Student: How does a binder grip a surface where acidic side chains surround a hydrophobic patch? That is the problem posed by this site on a DUF2750 domain-containing protein from Archangiaceae.

The target sequence, possibly one domain of the protein: MEREQNQERIEAVLRLPAARRYAYFLQRVTESGEVWGLDGEGWALALDDAGRDVLPLWPAPEFAELCATRLWSGFKPRAIPLQELLESVLPQLEQEGMPVGIFFTPQGQGHPASARELIDALRSARGPLA

The starting minibinder, 93 residues long: DIPAFRKKMNEEYQELSKNLSPEDKKIFKKLRRRFMFNFFIYRVSENGSFTFQELIKAVLRIYFSFSLEHPSLAEPFLKFLEFFLEEAPKALQ

Modelled complex:
């Protein structure tokens, strides 16, 4: 019962269009203060159609874990503090021209964003800062 | 000093790649990007954990993968790896 209901909630979120999953991501990470990736002796990267490295990011470890299959088999969810993502990781990705992919699913690509776009979106989602 | 480390790694890439074809420079640049990406992300993930050994494993895996796919570039890749392993610990202090 509990496991079945929780799985249905996860599946409902996964069925959202990518733009809605992106909005969900922004809300969840600004509330939790952490962002998730997959790590397996190197952090997981995807490729876009141009062959550029894309950093996949998830709002919670259970969503990242669902994508730890095939090429990412054996990878484990690992957290990045939101503050460090904003102050260190995303600025480096911007400098290298490496985009992010928000909220991949087992069946679909994540919402594409530049590092700059994600920085701006996260700042906007947190609202006016004191 | 993180900005100095980034500059040193870019300068080493430029020197090691200066006589390579445009295509080979792009491949080498991708390797440099993956090295630097892993340096930054392991440094901040799960704050308080020492991650240098994890960083070493990651960059060795990248080095072997790129060198197998691009054997003609293995020598400059190895030189870049050696310089990275020398300089990265200094930047983490």
């Amino acid at each position: 019962m509990e496991r079945e209901q929780n799985q249905e909630r996860i599946e409902a979120v996964l069925r959202l269009p990518a733009a809605r999953r992106y909005a969900y991501f922004l809300q969840r990470v600004t509330e939790s203060g952490e962002v998730w990736g997959l790590d397996g002796e190197g952090w997981a990267l995807a490729l876009d159609d141009a062959g550029r490295d894309v950093l996949p990011l998830w709002p919670a470890p259970e969503f990242a874990e669902l994508c730890a299959t095939r090429l990412w088999s054996g990878f484990k969810p690992r957290a990045i503090p939101l503050q460090e993502l904003l102050e260190s990781v995303l600025p480096q990705l911007e400098q290298e021209g490496m985009p992010v992919g928000i909220f991949f699913t087992p069946q679909g690509q994540g919402h594409p964003a530049s590092a700059r776009e994600l920085i701006d979106a996260l700042r906007s989602a947190r609202g006016p800062l004191a | 000093d993180i900005p100095a480390f980034r500059k040193k790694m870019n300068e080493e890439y430029q020197e090691l790649s200066k006589n390579l074809s445009p295509e080979d420079k792009k491949i080498f640049k991708k390797l440099r990007r993956r090295f630097m990406f892993n340096f930054f992300i392991y440094r901040v993930s799960e704050n308080g954990s020492f991650t240098f050994q994890e960083l070493i494993k990651a960059v060795l895996r990248i080095y072997f993968s790129f060198s197998l796919e691009h054997p003609s570039l293995a020598e400059p890749f190895l030189k870049f790896l050696e310089f990275f392993l020398e300089e990265a610990p200094k930047a983490l202090q």

Tutor: It has to cover the patch while accommodating the charges. The starting design does so mainly with helix 2, flanked by helices 1 and 3. All structures and binding effects here are computed, not measured. Each candidate carries mutations in the binder and is compared with the incumbent, the best design so far.

Student: Take Arg61 to Lys, in helix 3. The arginine forms a salt bridge with target Glu41 and hydrogen-bonds to the Gly40 backbone.

Tutor: Computed binding goes down sharply. Lysine keeps the backbone bond but loses the salt bridge, and hydrogen bonds from binder Arg6, Lys30 and Arg33 also vanish. Arginine's longer reach may matter.

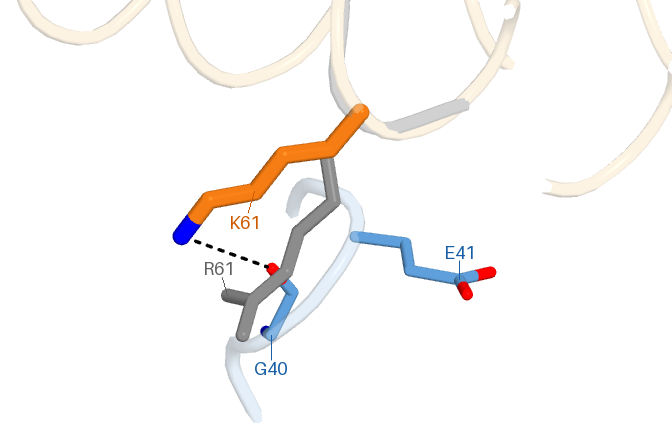
Arg61 to Lys near target Gly40 and Glu41, with the old binder overlaid on the new pose, the old side chain gray, the new orange and target residues blue. Each close-up shows one of several predicted models, with close polar atoms joined by dashes; a bond that most other predictions lack is treated as absent in the text.

Student: What about its neighbor, Leu60 to Lys? The leucine makes no lasting target contact.

Tutor: The predicted effect is strongly negative, and no reliable bound structure emerges. Contacts don't explain it; perhaps leucine supports the binder's own fold.

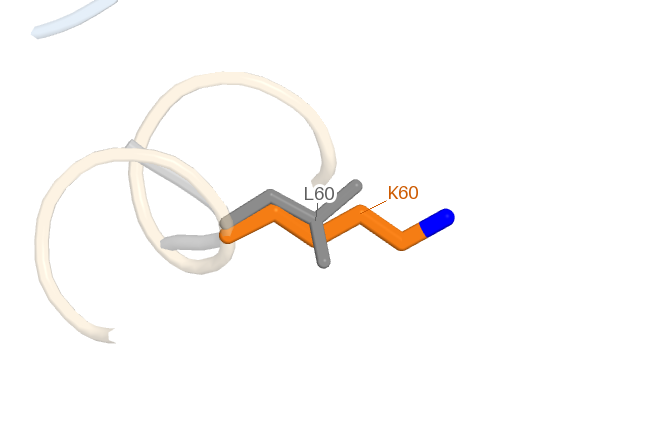
Leu60 to Lys, overlaid on the earlier pose, with no target residue close enough to draw.

Student: Glu54 to Lys reverses a charge in helix 3. The glutamate pairs with target Arg78 but also lies near Asp39.

Tutor: This is expected to enhance affinity, and the candidate becomes the incumbent. Lysine forms a salt bridge with Asp39 while sitting near Arg78. One like-charge pairing replaces another, so complementing the acidic side seems to matter more.

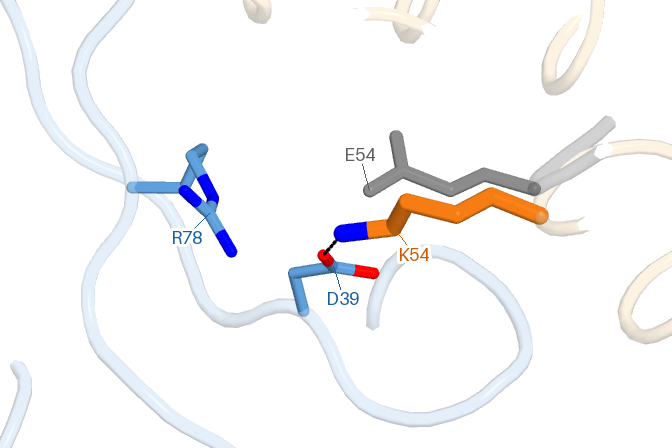
Glu54 to Lys with target Asp39 and Arg78.

Student: Now Arg33 to Leu in helix 2, with Glu46 to Leu in the following loop. Arg33 bonds to target Glu96 and touches Met98; Glu46 pairs with Arg78, near Asp39.

Tutor: Computed binding goes up, and both are carried forward. Leu33 rests against Glu96 and Met98, Leu46 against Arg78, and binder Tyr42 and Lys54 gain hydrogen bonds to the target backbone. Removing repulsion from Asp39 may help, but this candidate cannot separate the two mutations.

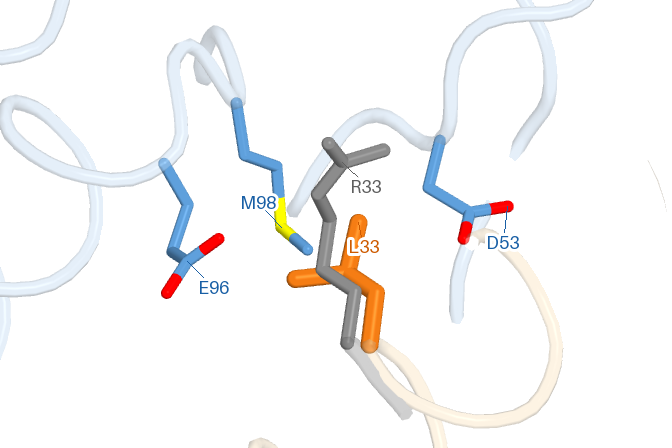
Arg33 to Leu with target Asp53, Glu96 and Met98.

Student: Tyr42 to Phe removes a hydroxyl in helix 2. The tyrosine lies against target Asp39, Gly42 and Trp43, hydrogen-bonding to Asp39 and the backbone of the other two.

Tutor: The predicted effect is negative and large. Phenylalanine still touches Asp39, but those hydrogen bonds disappear, as does the one from binder Lys54 to target Gly40. The hydroxyl probably anchors the ring.

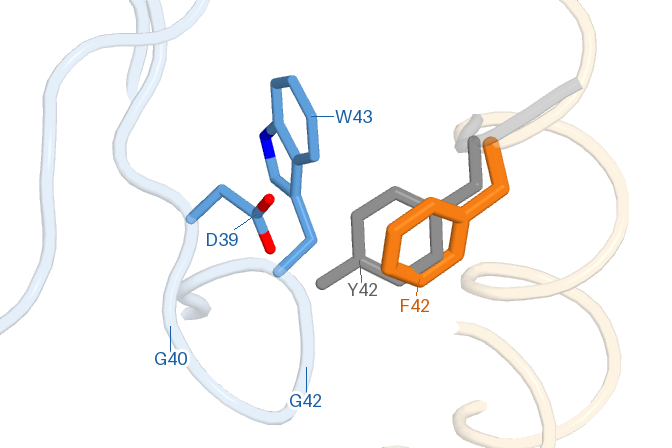
Tyr42 to Phe with target Asp39, Gly40, Gly42 and Trp43.

Student: And Tyr42 to Arg, putting a positive charge where the tyrosine meets target Asp39?

Tutor: That is expected to reduce affinity greatly. The complex cannot be modelled with confidence, so any reason is tentative: a flexible charged chain may be a poor substitute for a rigid ring.

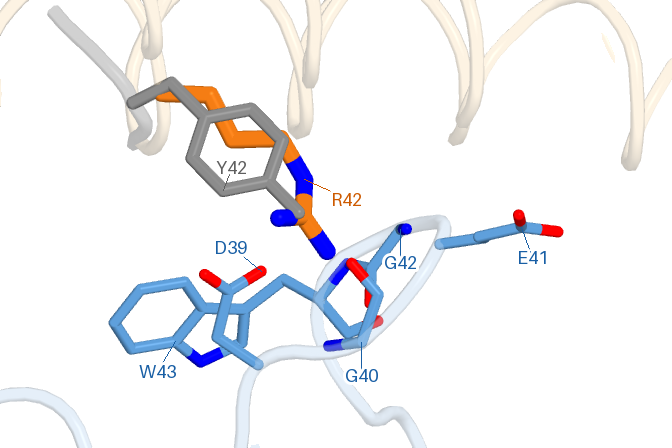
Tyr42 to Arg, overlaid on the earlier pose, with target Asp39, Gly40, Glu41, Gly42 and Trp43.

Student: Consider Arg34 to Gln with Phe40 to Trp, both in helix 2. Arg34 forms a salt bridge with target Asp53, and Phe40 leans on Gln92.

Tutor: Computed binding goes down a long way. Glutamine hydrogen-bonds to Asp53 and touches Leu45, while tryptophan stays against Gln92, which loses its hydrogen bond to binder Arg6. The missing charge, the bulkier ring or both could be responsible.

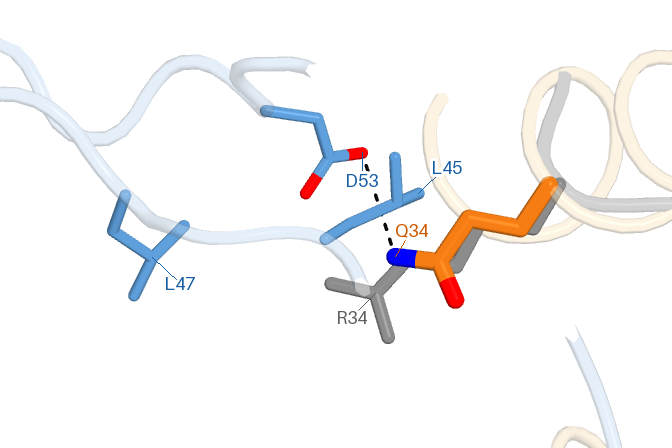
Arg34 to Gln with target Leu45, Leu47 and Asp53.

Student: One turn earlier, there is Lys30 to Gln. The lysine also pairs with target Asp53, and hydrogen-bonds to the Gly51 backbone.

Tutor: The predicted effect is neutral, so the incumbent stays. Glutamine keeps only a hydrogen bond to Asp53, which may suffice while binder Arg34 supplies a positive charge.

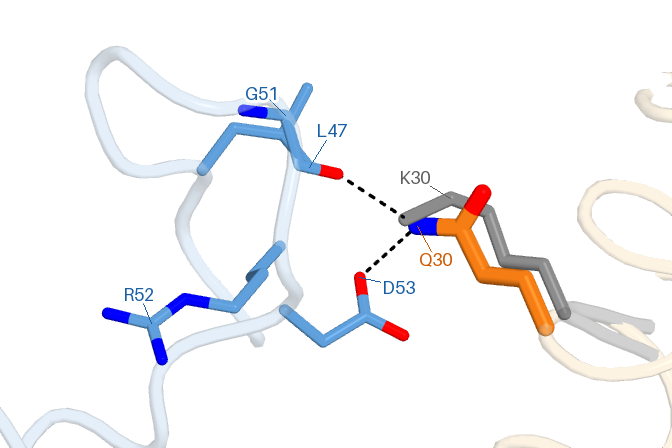
Lys30 to Gln with target Leu47, Gly51, Arg52 and Asp53.

Student: Val44 to Ala shrinks a side chain late in helix 2 that presses on target Glu84.

Tutor: Here the predicted effect is positive, giving a new incumbent. Alanine only grazes Ile80, Pro81, Glu84 and Val89, so added contact is an unlikely explanation. It may relieve crowding, and it suits a helix better than branched valine does.

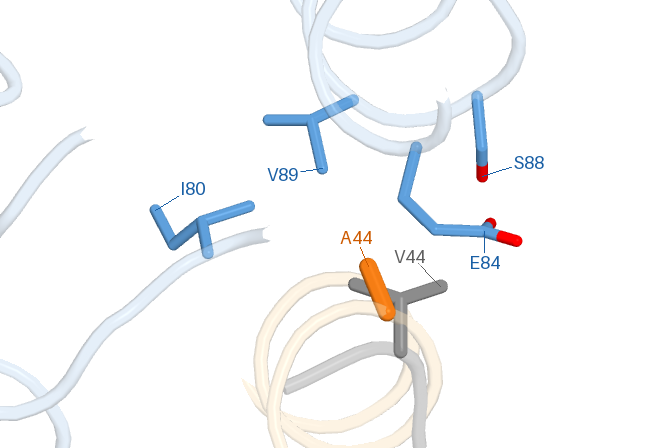
Val44 to Ala with target Ile80, Glu84, Ser88 and Val89.

Student: What of Arg34 to Asp with Phe40 to Ala? These are again the partners of target Asp53 and Gln92.

Tutor: The pair is expected to reduce affinity severely, and the binder's placement becomes uncertain. Aspartate could repel Asp53, and alanine offers Gln92 little surface, but their separate effects are unknown.

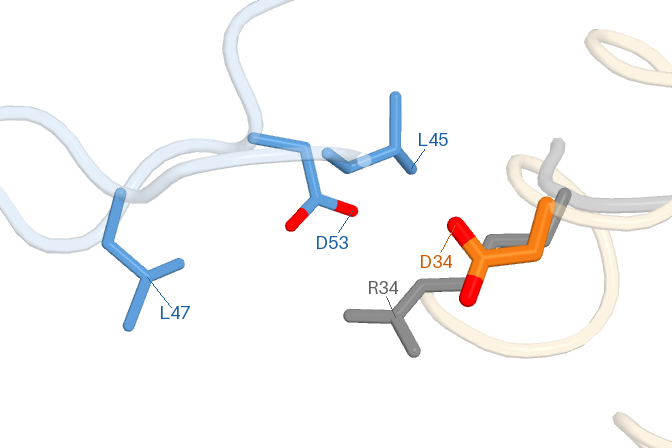
Arg34 to Asp with target Leu45, Leu47 and Asp53.

Student: Then Tyr42 to Lys, replacing the ring that sits against target Asp39, Gly42 and Trp43?

Tutor: Computed binding goes down steeply. Lys42 forms a salt bridge with Asp39 and bonds to the Gly40 backbone, but binder Lys54 loses those very contacts. The new lysine appears to displace an existing partner while giving up the tyrosine's packing.

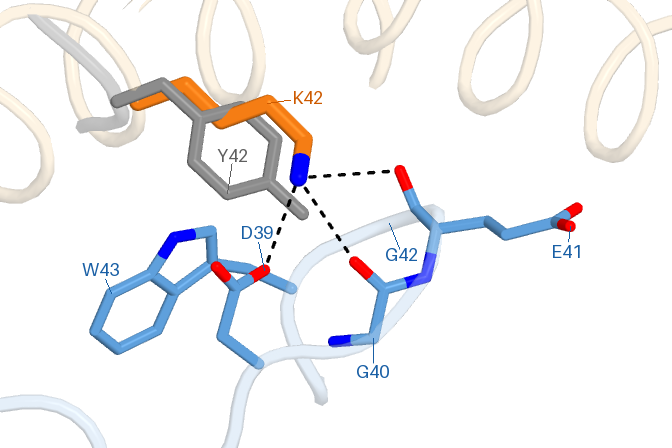
Tyr42 to Lys with target Asp39, Gly40, Glu41, Gly42 and Trp43.

Student: In mid-helix 2, take Asn38 to Leu with Ile41 to Met. Asn38 hydrogen-bonds to the backbone of target Trp43; Ile41 nestles against Trp43, Ile80 and Val89.

Tutor: A large negative effect is predicted, with no dependable model of the complex. Leucine's side chain cannot hydrogen-bond, and flexible methionine may fit the patch less snugly. Either could be the cause.

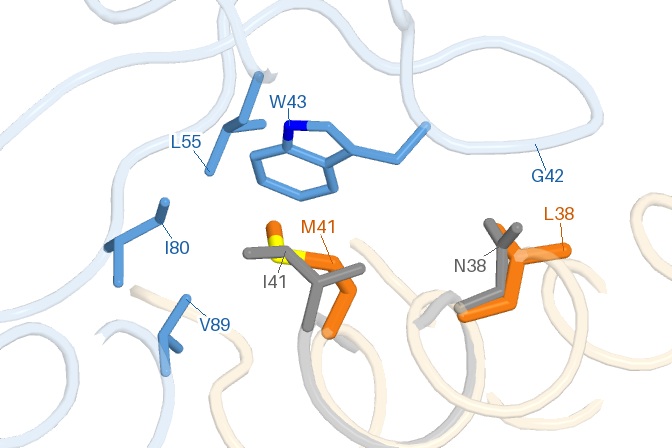
Ile41 to Met and Asn38 to Leu, overlaid on the earlier pose, with target Gly42, Trp43, Leu55, Ile80 and Val89.

Student: Over in helix 1, Arg6 to Val? The arginine hydrogen-bonds to target Gln92 and Gln95.

Tutor: The mutation is expected to enhance affinity, and it joins the incumbent. Valine makes no persistent target contact, so the contacts don't explain the gain. Those peripheral hydrogen bonds seem dispensable.

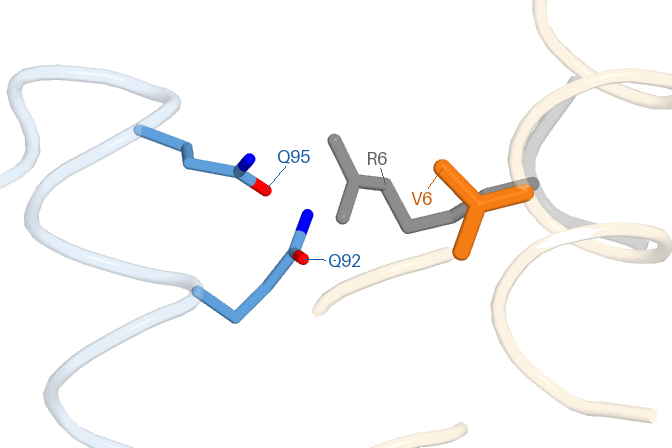
Arg6 to Val with target Gln92 and Gln95.

Student: Also in helix 1 is Asn10 to Tyr. The asparagine has no regular partner on the target.

Tutor: Computed binding is about level, and the incumbent stands. Tyrosine finds no partner either, probably because this position lies outside the interface.

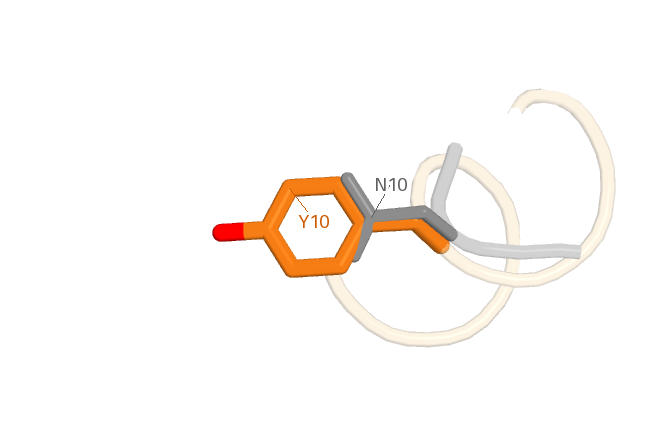
Asn10 to Tyr, with no target residue near enough to show.

Student: How about Leu33 to Phe? In the incumbent, the leucine only brushes target Asp53, Glu96 and Met98.

Tutor: The predicted effect is negative. Phenylalanine settles against Glu96 and Met98, but binder Phe37 loses its own contact with Met98. A rigid ring here may intrude on that neighbor's packing.

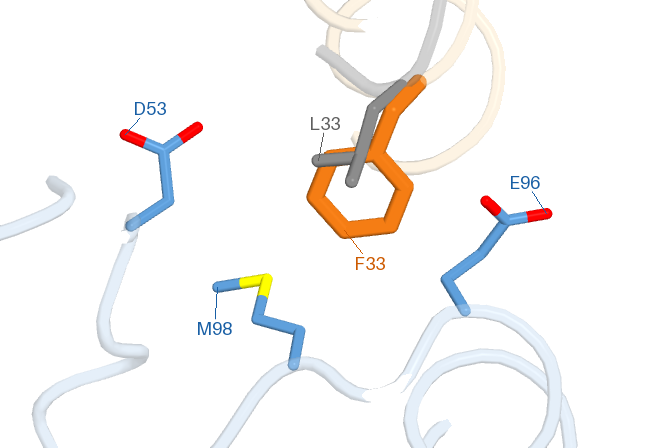
Leu33 to Phe with target Asp53, Glu96 and Met98.

Student: And Leu33 to Arg, swapping those light contacts for the original residue?

Tutor: Little change in affinity is expected, so leucine stays. Arginine touches target Met98 and restores the salt bridge with Glu96, apparently to no net benefit. This suggests that Glu46 to Leu drove the earlier paired gain, though other positions have changed since.

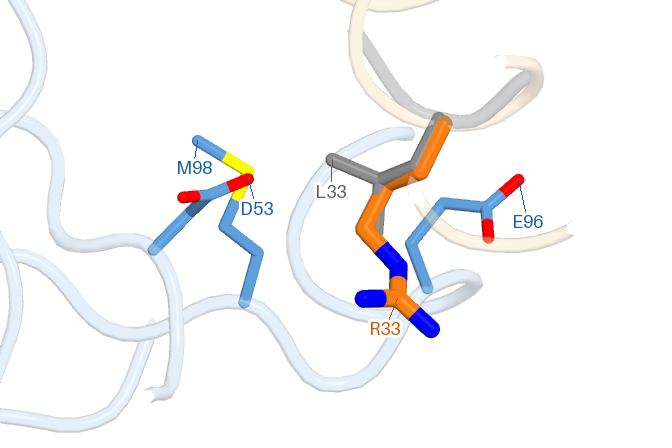
Leu33 to Arg with target Asp53, Glu96 and Met98.

Student: Suppose Tyr42 to Asn comes with Lys54 to Phe. Both old residues bond to target Asp39 and the backbone just beyond it.

Tutor: Computed binding goes down heavily. Asparagine hydrogen-bonds to Trp43, while phenylalanine merely skims Asp39 and Arg78. Neither bonds to Asp39, a plausible cause, though the loss cannot be assigned to one mutation.

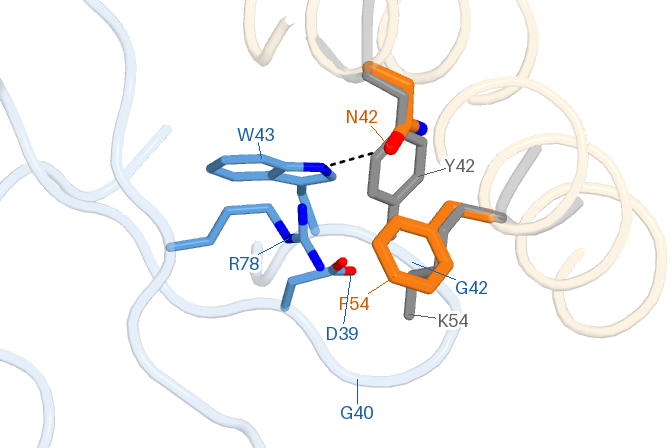
Tyr42 to Asn and Lys54 to Phe with target Asp39, Gly40, Gly42, Trp43 and Arg78.

Student: Glu86 to Lys reverses a charge in helix 4, where the glutamate has no stable target contact.

Tutor: The predicted effect is negligible, and the mutation is not kept. Lysine makes no stable contact either, so positive charge seems to offer little away from the site.

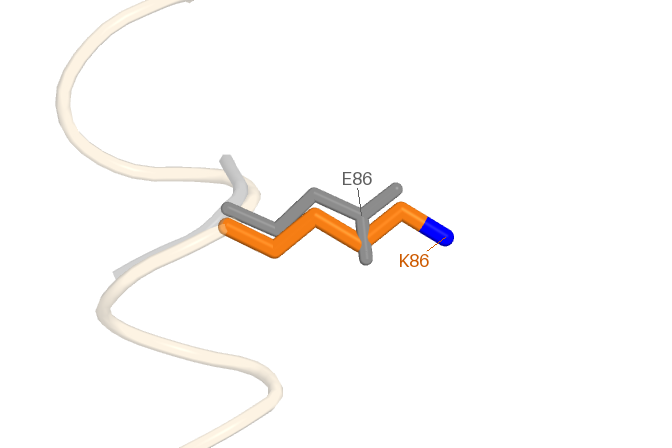
Glu86 to Lys, with no target residue within drawing range.

Student: What about Lys54 to Tyr? The lysine pairs with target Asp39 and bonds to the Gly40 backbone, near Arg78.

Tutor: It is expected to reduce affinity. Tyrosine makes only glancing contact with Asp39 and Arg78, and binder Tyr42 loses its hydrogen bond to the Trp43 backbone. Lysine's bonds appear to outweigh any repulsion from Arg78.

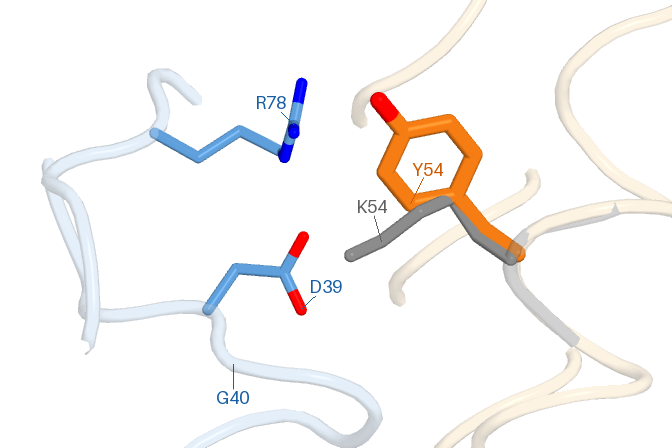
Lys54 to Tyr with target Asp39, Gly40 and Arg78.

Student: Which design comes out best overall?

Tutor: The incumbent carrying Arg6 to Val, Arg33 to Leu, Val44 to Ala, Glu46 to Leu and Glu54 to Lys. Its interface is confidently modelled, and its computed binding is far better than the starting design's.

Its sequence: DIPAFVKKMNEEYQELSKNLSPEDKKIFKKLRLRFMFNFFIYRASLNGSFTFQKLIKAVLRIYFSFSLEHPSLAEPFLKFLEFFLEEAPKALQ

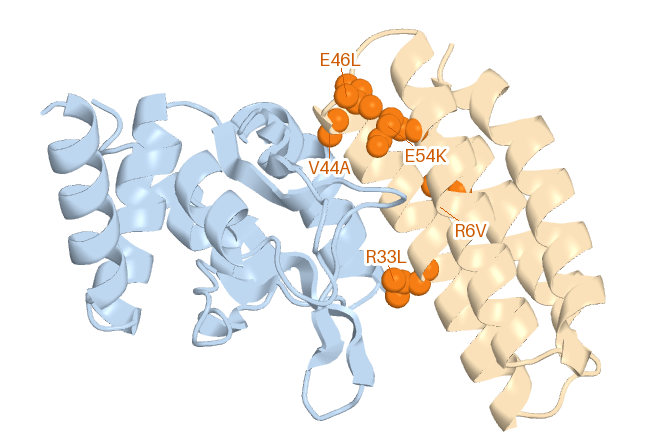
The whole final complex, with the target pale blue, the binder pale orange and side chains that differ from the start as orange spheres.

Student: So what does this target want from a binder?

Tutor: The predictions favor a hydrophobic center with precisely placed polar partners. Binder Phe37, never varied, covers target Trp43, Leu45, Leu55, Leu93 and Met98, with Ile41 packing alongside and Asn38 bonding to the Trp43 backbone. At the target's Asp39 edge, they favor both the ring and hydroxyl of binder Tyr42, a positive Lys54, and Arg61 rather than lysine toward target Glu41. Binder Arg34 against target Asp53 and Phe40 against Gln92 look worth keeping, although they, like Asn38 and Ile41, were only changed in pairs.

Elsewhere on the binder, they favor a small side chain at 44, leucine over glutamate at 46, and valine over arginine at 6. Position 30 accepts lysine or glutamine, and 33 accepts leucine or arginine. They disfavor aromatic rings at 33 and 54, a charge in place of Leu60, and trading Tyr42 for a salt bridge that takes its partner from Lys54.